# Fitting a nanobody to a DinB family protein

A phenylalanine on a surface loop of our target, a DinB family protein from Alphaproteobacteria, meets all three binding loops (CDRs) of the starting nanobody. Nearby lie helices bearing hydrophobic side chains and histidines.

Target: MSYKPTACEMARYNQWQNEKLLGVCDTLSLEDLEEDRGLFFGSILATLDHILHVDQTLLGMAKTGNIPAFDPTVRQSETYDGFKQSRGTLDDEIIDFFESTSESWFDDILSFDSEQLGRERHLPRWFYIAQMFNHQTHHRSQITSELHRMGIDYGNTDMPYNPLTPY

Starting nanobody: QVQLAETGGGLVQPGGARTLSCAASESISRFFSMGWYRQAPGKPRELVAEIFTSGRINYGDSLKGRFTISRDNAANTVNLQMNNLAPEDTALYYCNARKVDFFFGQKYWGQGTQVTVSS

Structure prediction before any mutation:
């Protein structure tokens, strides 16, 4: 069984969750979105931007086999509207890419040397894609936890309720 | 390999003050955050203070007002000023540094410096 069916379902889940979170964020002021709430990246919007940045980086690395420059202090979007456009565009691209990609693509070994680890890593592409989804869920949960504390309903997060699921 | 070296520990009287200093083997500007944790015997390690590259500061819940973290770029150190020390502040104090990575978040720890508050 290849990773492709899982990647496609997680890509649709990612899009569904992002659309719901952005729907909630649309009801908040820019001041609320940028307020330092004690999250690891400070604010809700900074956390969202970080997820976008890592998604772009991990997907790019998985496609090219190259390690792009990564500076976590650099915002990818200057405005909330710019962020929404970039997030939506990327979510469509992720779905389209995984739906068109061969099953064997996920099994090919990708090698990369991490100075932080002091060693070279040799892992199949699906491992990096799984990390992208894992990272998304981790940081989205930081945001939904804060929304819960604020008394804001962020909807259902369980995968079986995704209306984009083809069954 | 990043190395962190703590200094400034030792014995202090109740009500006293002490400054801990953490030096890094590379520029402190390369870390997303640096900070201090402490661990008393038989207790979990707990956050004391953390300063981010942005200048944002996070203090442990029980420590506000008594402890101050600061960055000294010229000395390449992150410092913890501790005031009005009490016996419950007795612990091994560790410097921590974090690099945020698209793939791996890396944490680095010093060996720790003992602060003992007793009469």
């Amino acid at each position: 069984m290849s990773y492709k069916p899982t990647a496609c379902e997680m890509a649709r889940y990612n899009q569904w969750q992002n659309e719901k979170l952005l729907g909630v964020c649309d009801t908040l002021s820019l001041e609320d979105l940028e307020e330092d709430r004690g999250l690891f990246f400070g604010s809700i919007l900074a956390t969202l931007d970080h997820i976008l940045h890592v998604d772009q980086t991990l997907l790019g690395m998985a496609k090219t086999g190259n390690i792009p420059a990564f500076d976590p202090t650099v915002r990818q979007s200057e405005t909330y509207d710019g962020f929404k456009q970039s997030r939506g565009t990327l979510d469509d691209e992720i779905i389209d890419f995984f739906e068109s990609t061969s099953e064997s693509w996920f099994d090919d070994i990708l090698s990369f040397d991490s100075e932080q680890l002091g060693r070279e890593r040799h892992l199949p592409r699906w491992f990096y894609i799984a990390q992208m989804f894992n990272h998304q869920t981790h940081h989205r949960s930081q945001i939904t936890s804060e929304l819960h504390r604020m008394g804001i309903d962020y909807g259902n997060t369980d995968m079986p309720y995704n209306p984009l699921t083809p069954y | 390999q990043v190395q962190l070296a703590e200094t400034g520990g030792g014995l202090v009287q109740p009500g006293g003050a002490r400054t801990l200093s953490c030096a890094a083997s590379e520029s402190i500007s390369r870390f997303f955050s640096m900070g201090w944790y402490r661990q008393a015997p038989g207790k979990p390690r707990e956050l004391v203070a953390e300063i981010f590259t942005s200048g944002r500061i996070n203090y442990g819940d029980s420590l506000k007002g008594r402890f101050t973290i600061s960055r000294d770029n010229a000395a390449n150190t992150v410092n913890l000023q501790m005031n009005n020390l009490a016996p419950e502040d007795t612990a091994l104090y560790y410097c921590n540094a974090r690099k945020v990575d698209f793939f791996f978040g890396q944490k680095y720890w010093g060996q720790g410096t003992q602060v003992t508050v007793s009469s």

Residues are numbered sequentially along each chain, with no antibody scheme. All structures here are computed, and the binding effects estimated from them have not been tested experimentally.

That phenylalanine is the target's Phe40. The binder's Phe32 and Val100 rest against it and against Phe41 and Pro72, while binder Arg56 forms a salt bridge with target Asp36. In CDR3, Phe102, Phe103 and Phe104 meet an adjoining hydrophobic surface. Each step makes substitutions in the current lead, the best design so far, and is judged against it.

## The Phe40 loop and the hydrophobic surface

Step 1 is F52M/R56Y, and per the model, binding moves downward. In CDR2, Phe52 only grazes target Phe40, but Arg56 pairs with Asp36 and hydrogen bonds to the backbone of Leu39 and Phe40. Tyrosine cannot replace that charge, a plausible cost, though the variant has no reliable pose to confirm it.

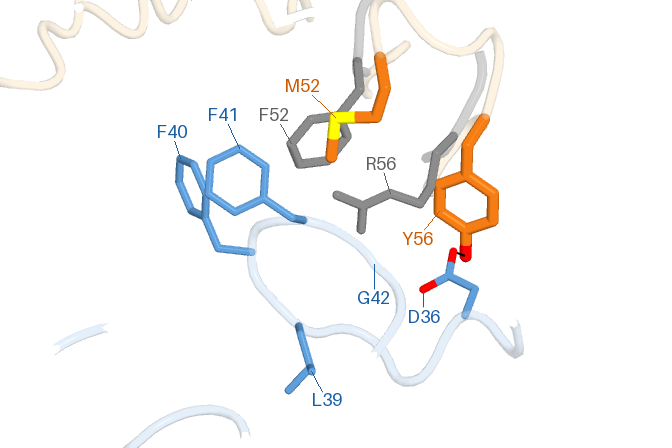
F52M/R56Y near target Asp36, Leu39 and Phe40, with old side chains gray, new ones orange and target residues blue. Here and below, any dashes link polar atoms that lie close in one sampled model; the description keeps to bonds found in a majority of the models.

My prediction for step 2, R98I/F102I/F103L, is probably no real difference in affinity. Position 98 loses its contact with target Phe40. Ile102 keeps Thr57, Leu58 and Phe70 and adds Val54, but gives up Met61, Ile67 and Phe112. Leu103 retains just Phe112 and Tyr128. Smaller hydrophobic side chains seem adequate in this combination, but the starting design remains the lead.

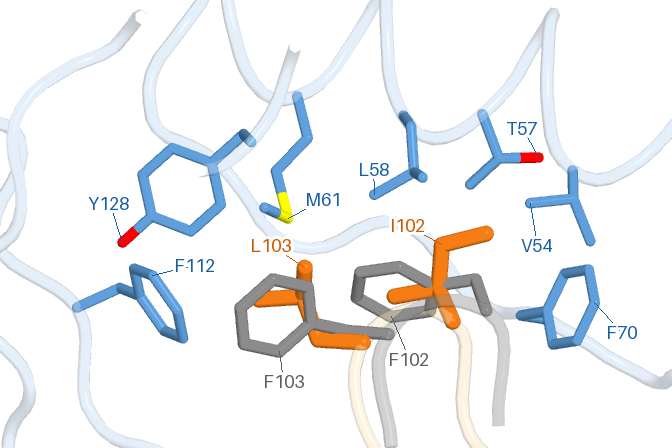
F102I/F103L among target Val54, Leu58, Phe70, Phe112 and Tyr128.

The F104I mutant of step 3 should bind less avidly than the current lead. Phe104 lies against target Phe112, and a branched isoleucine may be a poor substitute for a flat ring there. Its own contacts are uncertain, since the complex cannot be modeled with confidence.

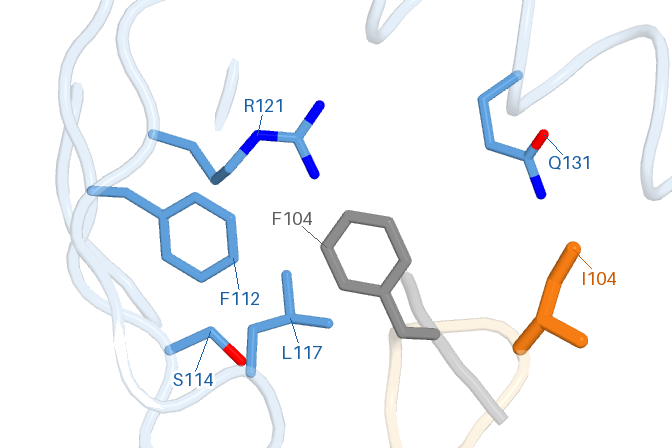
F104I, overlaid on the earlier pose, near target Phe112, Leu117 and Gln131.

With F32W/R56W in step 4, modeled binding goes down. Tryptophan may crowd the CDR1 position beside target Phe40, Phe41 and Pro72, and at position 56 it removes the charge facing Asp36. No dependable pose emerges, and either substitution could be responsible.

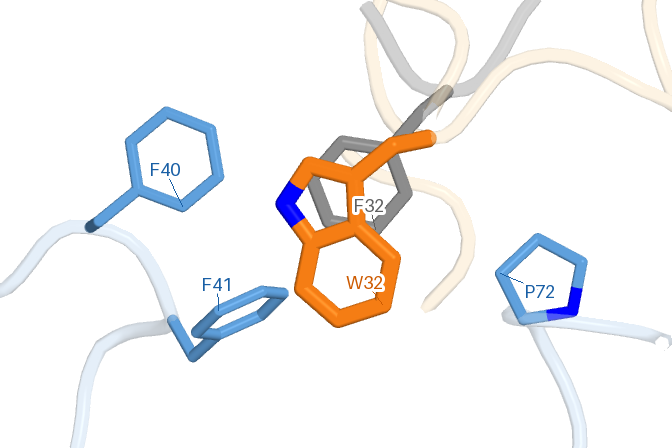
F32W beside target Phe40, Phe41 and Pro72.

For step 5, F52H/T53I/Y108L, I expect a probable loss in affinity. The original side chains only brush target Phe40, Thr73 and Gln116, respectively, and the variant's placement is uncertain. Such light contacts do not explain the loss.

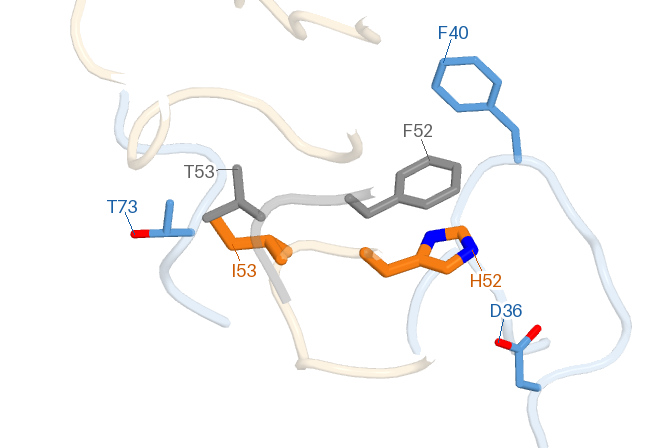
F52H/T53I near target Asp36, Phe40 and Thr73.

In step 6, the F32Y mutant is expected to bind more avidly. Tyr32 keeps the ring's contacts with target Phe40, Phe41 and Pro72 and also reaches Thr73. The added hydroxyl presumably extends the side chain toward this polar neighbor. This variant becomes the current lead.

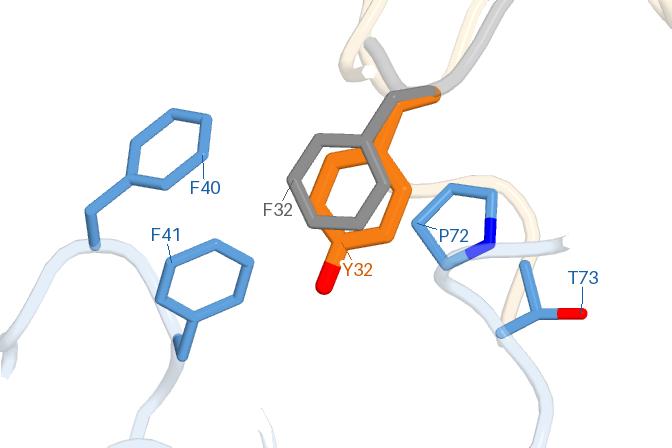
F32Y with target Phe40, Phe41, Pro72 and Thr73.

## CDR3 and the target helices

Step 7 introduces G105E, and predicted binding falls sharply. Gly105 in CDR3 has no persistent target contact, and the glutamate variant finds no convincing pose. Replacing glycine adds bulk and charge and restricts the backbone, any of which could be awkward in this version of the loop.

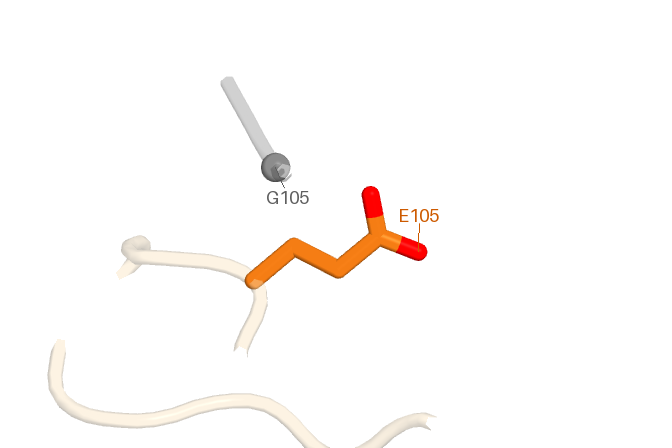
G105E, with no target residue close enough to be drawn.

My read on step 8, F102I, is a large predicted loss in affinity. Phe102 spans target Thr57, Leu58, Met61, Ile67 and Phe70, while the isoleucine variant cannot be placed reliably. The same substitution was tolerated amid other changes in step 2, so its effect appears to depend on the surrounding sequence.

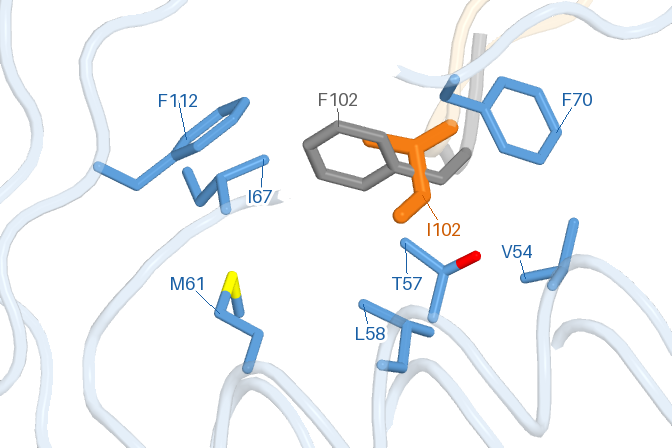
F102I among target Val54, Thr57, Leu58, Met61, Ile67 and Phe70.

The F102A mutant of step 9 should bind far less avidly. Again there is no trustworthy pose. A methyl group probably leaves most of the hydrophobic surface between target Leu58, Met61 and Phe70 uncovered.

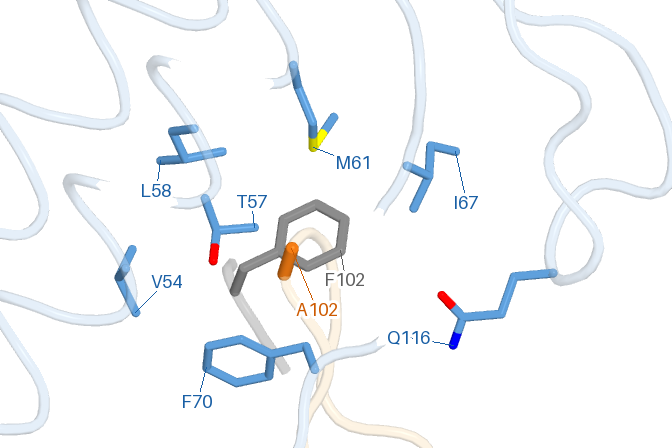
F102A near target Thr57, Leu58, Met61 and Phe70.

Step 10 combines S54D/F102I/G105E, and per the model, binding moves strongly upward. The nanobody shifts on the target. Its Glu105 now lies against Phe40 and Phe41 and hydrogen bonds to target His50, His135 and His139, whose rings can donate hydrogen bonds to a carboxylate. Ile102 takes up target Val54, keeps Thr57, Leu58 and Phe70, and leaves Met61 and Ile67. In CDR2, Asp54 contacts target Thr73, whereas the serine had no steady partner.

The shift rearranges other contacts too. Binder Arg56 loses its salt bridge to Asp36 and its hydrogen bond to the Phe40 backbone, and binder Asn58 and Arg98, respectively, now hydrogen bond to those partners. Tyr32 leaves Phe40, and binder Glu50 comes near the like-charged Asp36.

Notice that F102I and G105E each did badly alone. Perhaps the smaller residue at 102 lets CDR3 settle where the glutamate can reach the histidines, but S54D is never isolated, so the credit belongs to the set. All three are carried forward in the new lead.

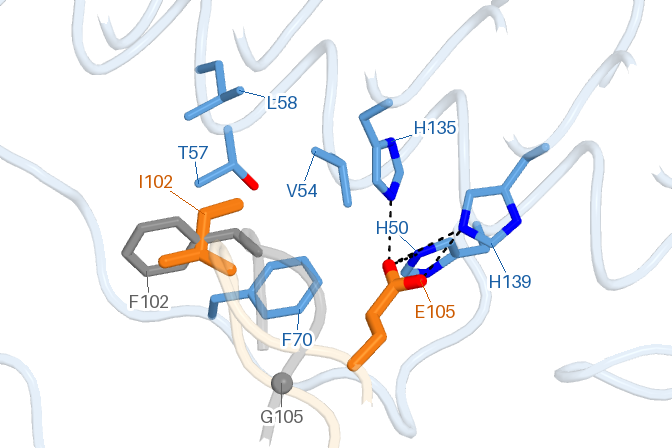
F102I/G105E with target His50, Val54, Leu58, Phe70, His135 and His139.

Step 11, R30P/I102L/F103A, probably brings a large loss in computed affinity. Proline removes a CDR1 salt bridge to target Glu115, leucine reshapes the side chain facing Val54 and Leu58, and alanine removes the ring lying on Leu58, Phe112 and Tyr128. The pose becomes uncertain, and these effects cannot be separated.

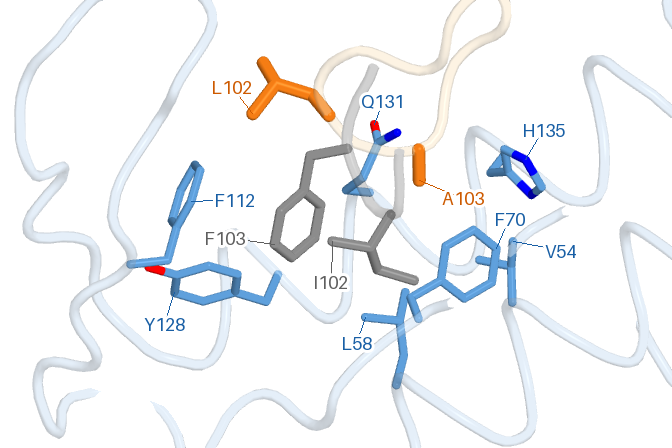
I102L/F103A, overlaid on the earlier pose, near target Val54, Leu58, Phe112 and Tyr128.

In step 12, the F103W/F104N mutant should bind less avidly. Trp103 keeps target Leu58 and Tyr128 but trades Phe112 for Met61, and Asn104 only skims Gln116, against which Phe104 rested. Binder Glu105 fits closer to His50 and the like-charge encounter at Asp36 disappears, but these apparently do not compensate.

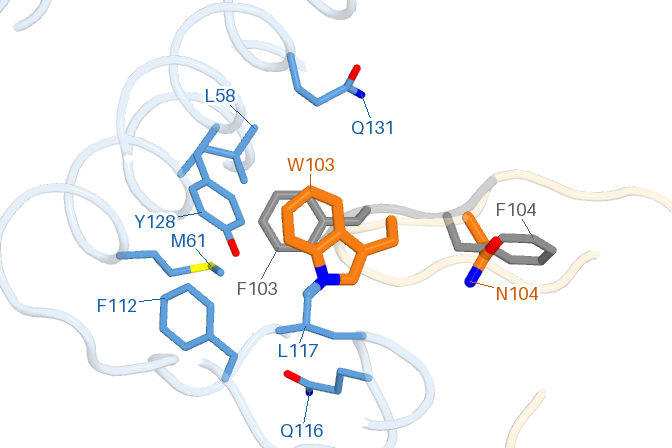
F103W/F104N near target Leu58, Met61, Phe112, Gln116 and Tyr128.

## The histidine cluster and the loops around it

After T53Q/E105T in step 13, modeled binding drops steeply. Gln53 brushes target Thr73, as the threonine did, and also Asp71. Thr105 still touches Phe40 but loses Phe41 and the hydrogen bonds to His50, His135 and His139. The short, neutral side chain at 105 is the likelier cause, though it is not tested alone.

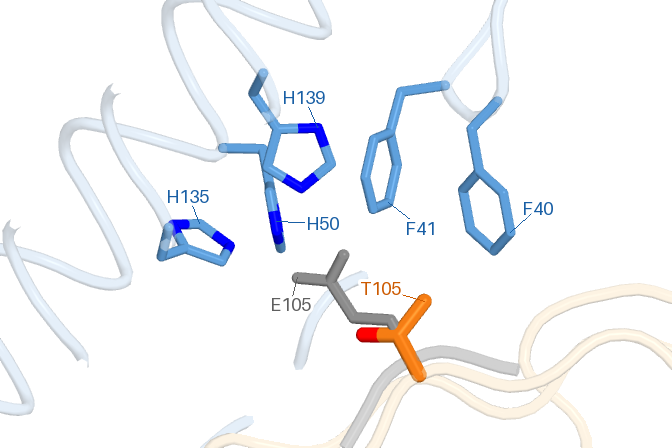
E105T with target Phe40, Phe41, His50, His135 and His139.

For step 14, the reversion Y32F, I predict no real difference in affinity. Both rings contact target Phe41, Pro72 and Thr73. In the shifted pose phenylalanine reaches Thr73 unaided, which may be why the hydroxyl no longer matters. The lead keeps Tyr32.

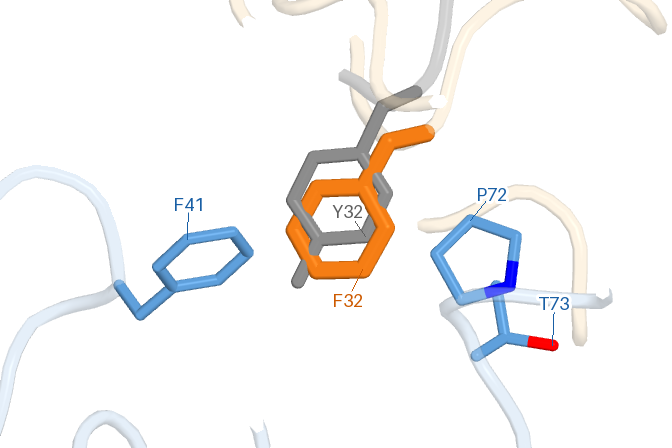
Y32F beside target Phe41, Pro72 and Thr73.

The Y32K/D101E/E105D mutant of step 15 is predicted to bind much less avidly. Lysine replaces the ring on target Phe41 and Pro72, while position 101 had only grazed Phe70. Aspartate keeps the charge at 105 but is a methylene shorter and may not reach the histidines. Without a credible pose, this remains conjecture.

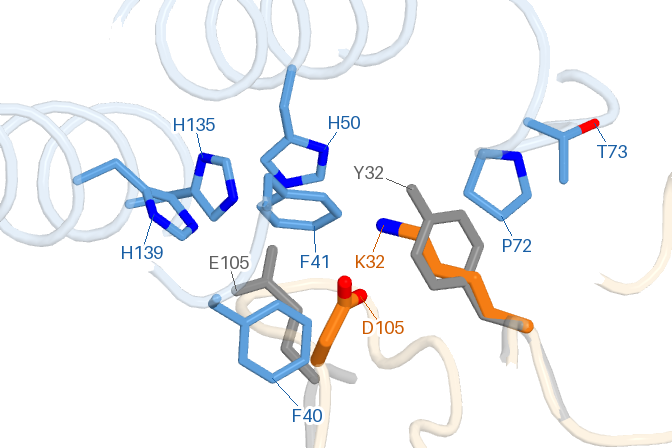
Y32K/E105D, overlaid on the earlier pose, near target Phe41, His50, Pro72, His135 and His139.

Step 16 is Y32V/R98V/D101R, and computed binding moves far downward. Val32 touches target Phe40 and Pro72 but loses Phe41 and Thr73. Val98 cannot make arginine's side-chain hydrogen bond to the Phe40 backbone and hardly touches that residue. Arg101 leaves Phe70 to contact Gln116 and form a salt bridge and backbone hydrogen bond with Glu115.

The pose shifts, bringing binder Phe52 and Arg56 onto the Phe40 loop while binder Asp54 and Asn58 lose Thr73 and Asp36. A new salt bridge, it seems, need not repay losses elsewhere.

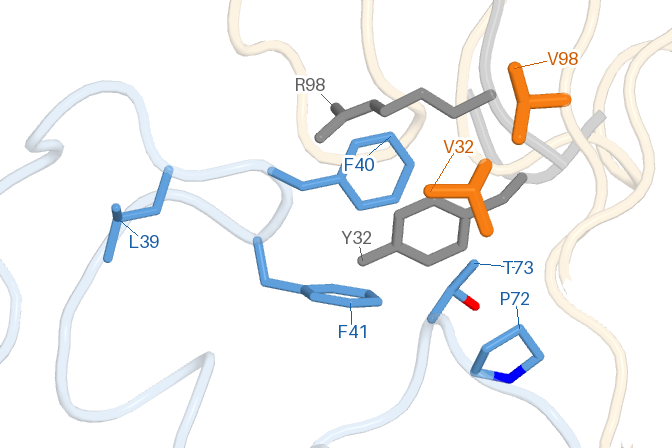
Y32V/R98V near target Phe40, Phe41, Pro72 and Thr73.

My read on step 17, T53A/R98K, is a probable gain in modeled affinity. Ala53 brushes target Thr73 as threonine did, and Lys98 preserves both the contact with Phe40 and the hydrogen bond to its backbone. These unchanged contacts do not explain the gain. Both substitutions enter the lead.

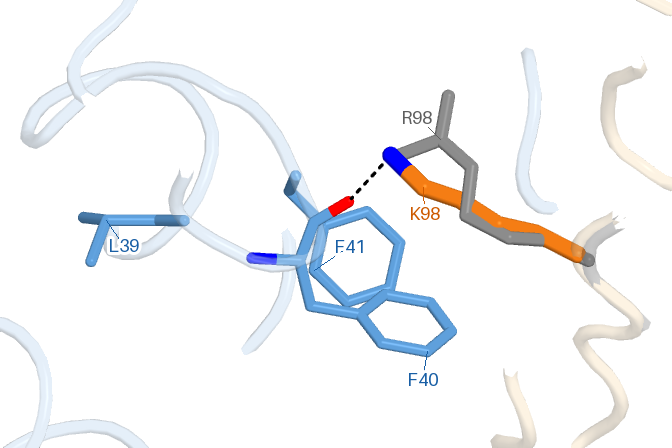
R98K beside target Leu39, Phe40 and Phe41.

In step 18, the F104G mutant should bind far less avidly. Glycine keeps only a trace of the contact with target Gln116, and the pose shifts. Binder Tyr32, Phe52 and Arg56 engage Phe40, but Asp54 loses Thr73, and Asn58 and Lys98 lose their hydrogen bonds to Asp36 and the Phe40 backbone. Such widespread changes suggest that Phe104 helps hold CDR3 in position.

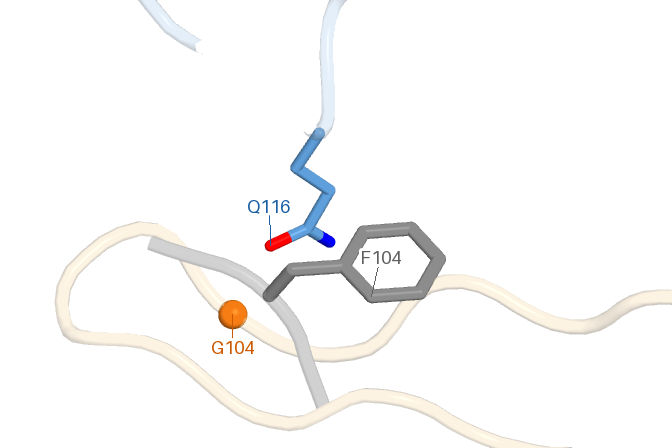
F104G beside target Gln116.

## What this target wants from a binder

The best design overall comes from step 17 and carries F32Y/T53A/S54D/R98K/F102I/G105E. Its interface is modeled with confidence, and its predicted binding is far better than that of the start.

Final nanobody: QVQLAETGGGLVQPGGARTLSCAASESISRFYSMGWYRQAPGKPRELVAEIFADGRINYGDSLKGRFTISRDNAANTVNLQMNNLAPEDTALYYCNAKKVDIFFEQKYWGQGTQVTVSS

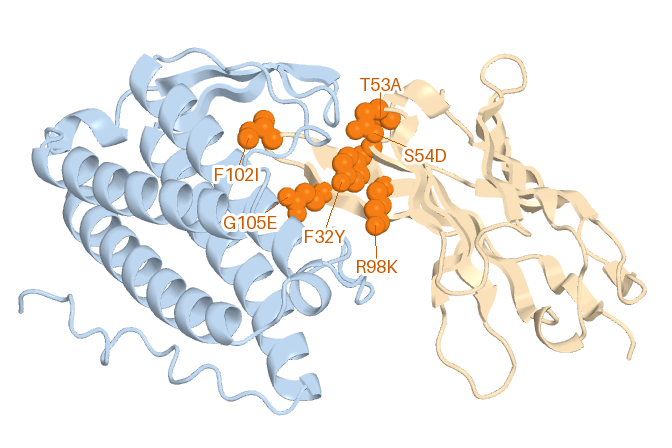
The whole final complex, with the target pale blue, the binder pale orange and side chains that differ from the start as orange spheres.

The predictions favor a glutamate at binder position 105, reaching past target Phe40 and Phe41 to His50, His135 and His139. It helps only in company, here with Ile102 against the hydrophobic surface around target Val54, Leu58 and Phe70, and with Asp54 beside Thr73.

Around the Phe40 loop, they favor an aromatic ring at binder position 32, either tyrosine or phenylalanine, and a long hydrogen-bond donor such as lysine at 98. Binder Val100 adds hydrophobic contact, and Asn58 bonds to target Asp36, though neither was varied. Phenylalanine suits 103, facing target Leu58, Met61, Phe112 and Tyr128, and also 104, where every variant with a replacement fared worse.

The predictions argue against stripping the hydrophobic CDR3 side chains down to alanine or glycine, shortening or neutralizing Glu105, and giving up the ring at 32, although several of these changes were seen only in combination. Above all, avoid judging a substitution apart from its neighbors, since this target's modeled preferences change with the pose.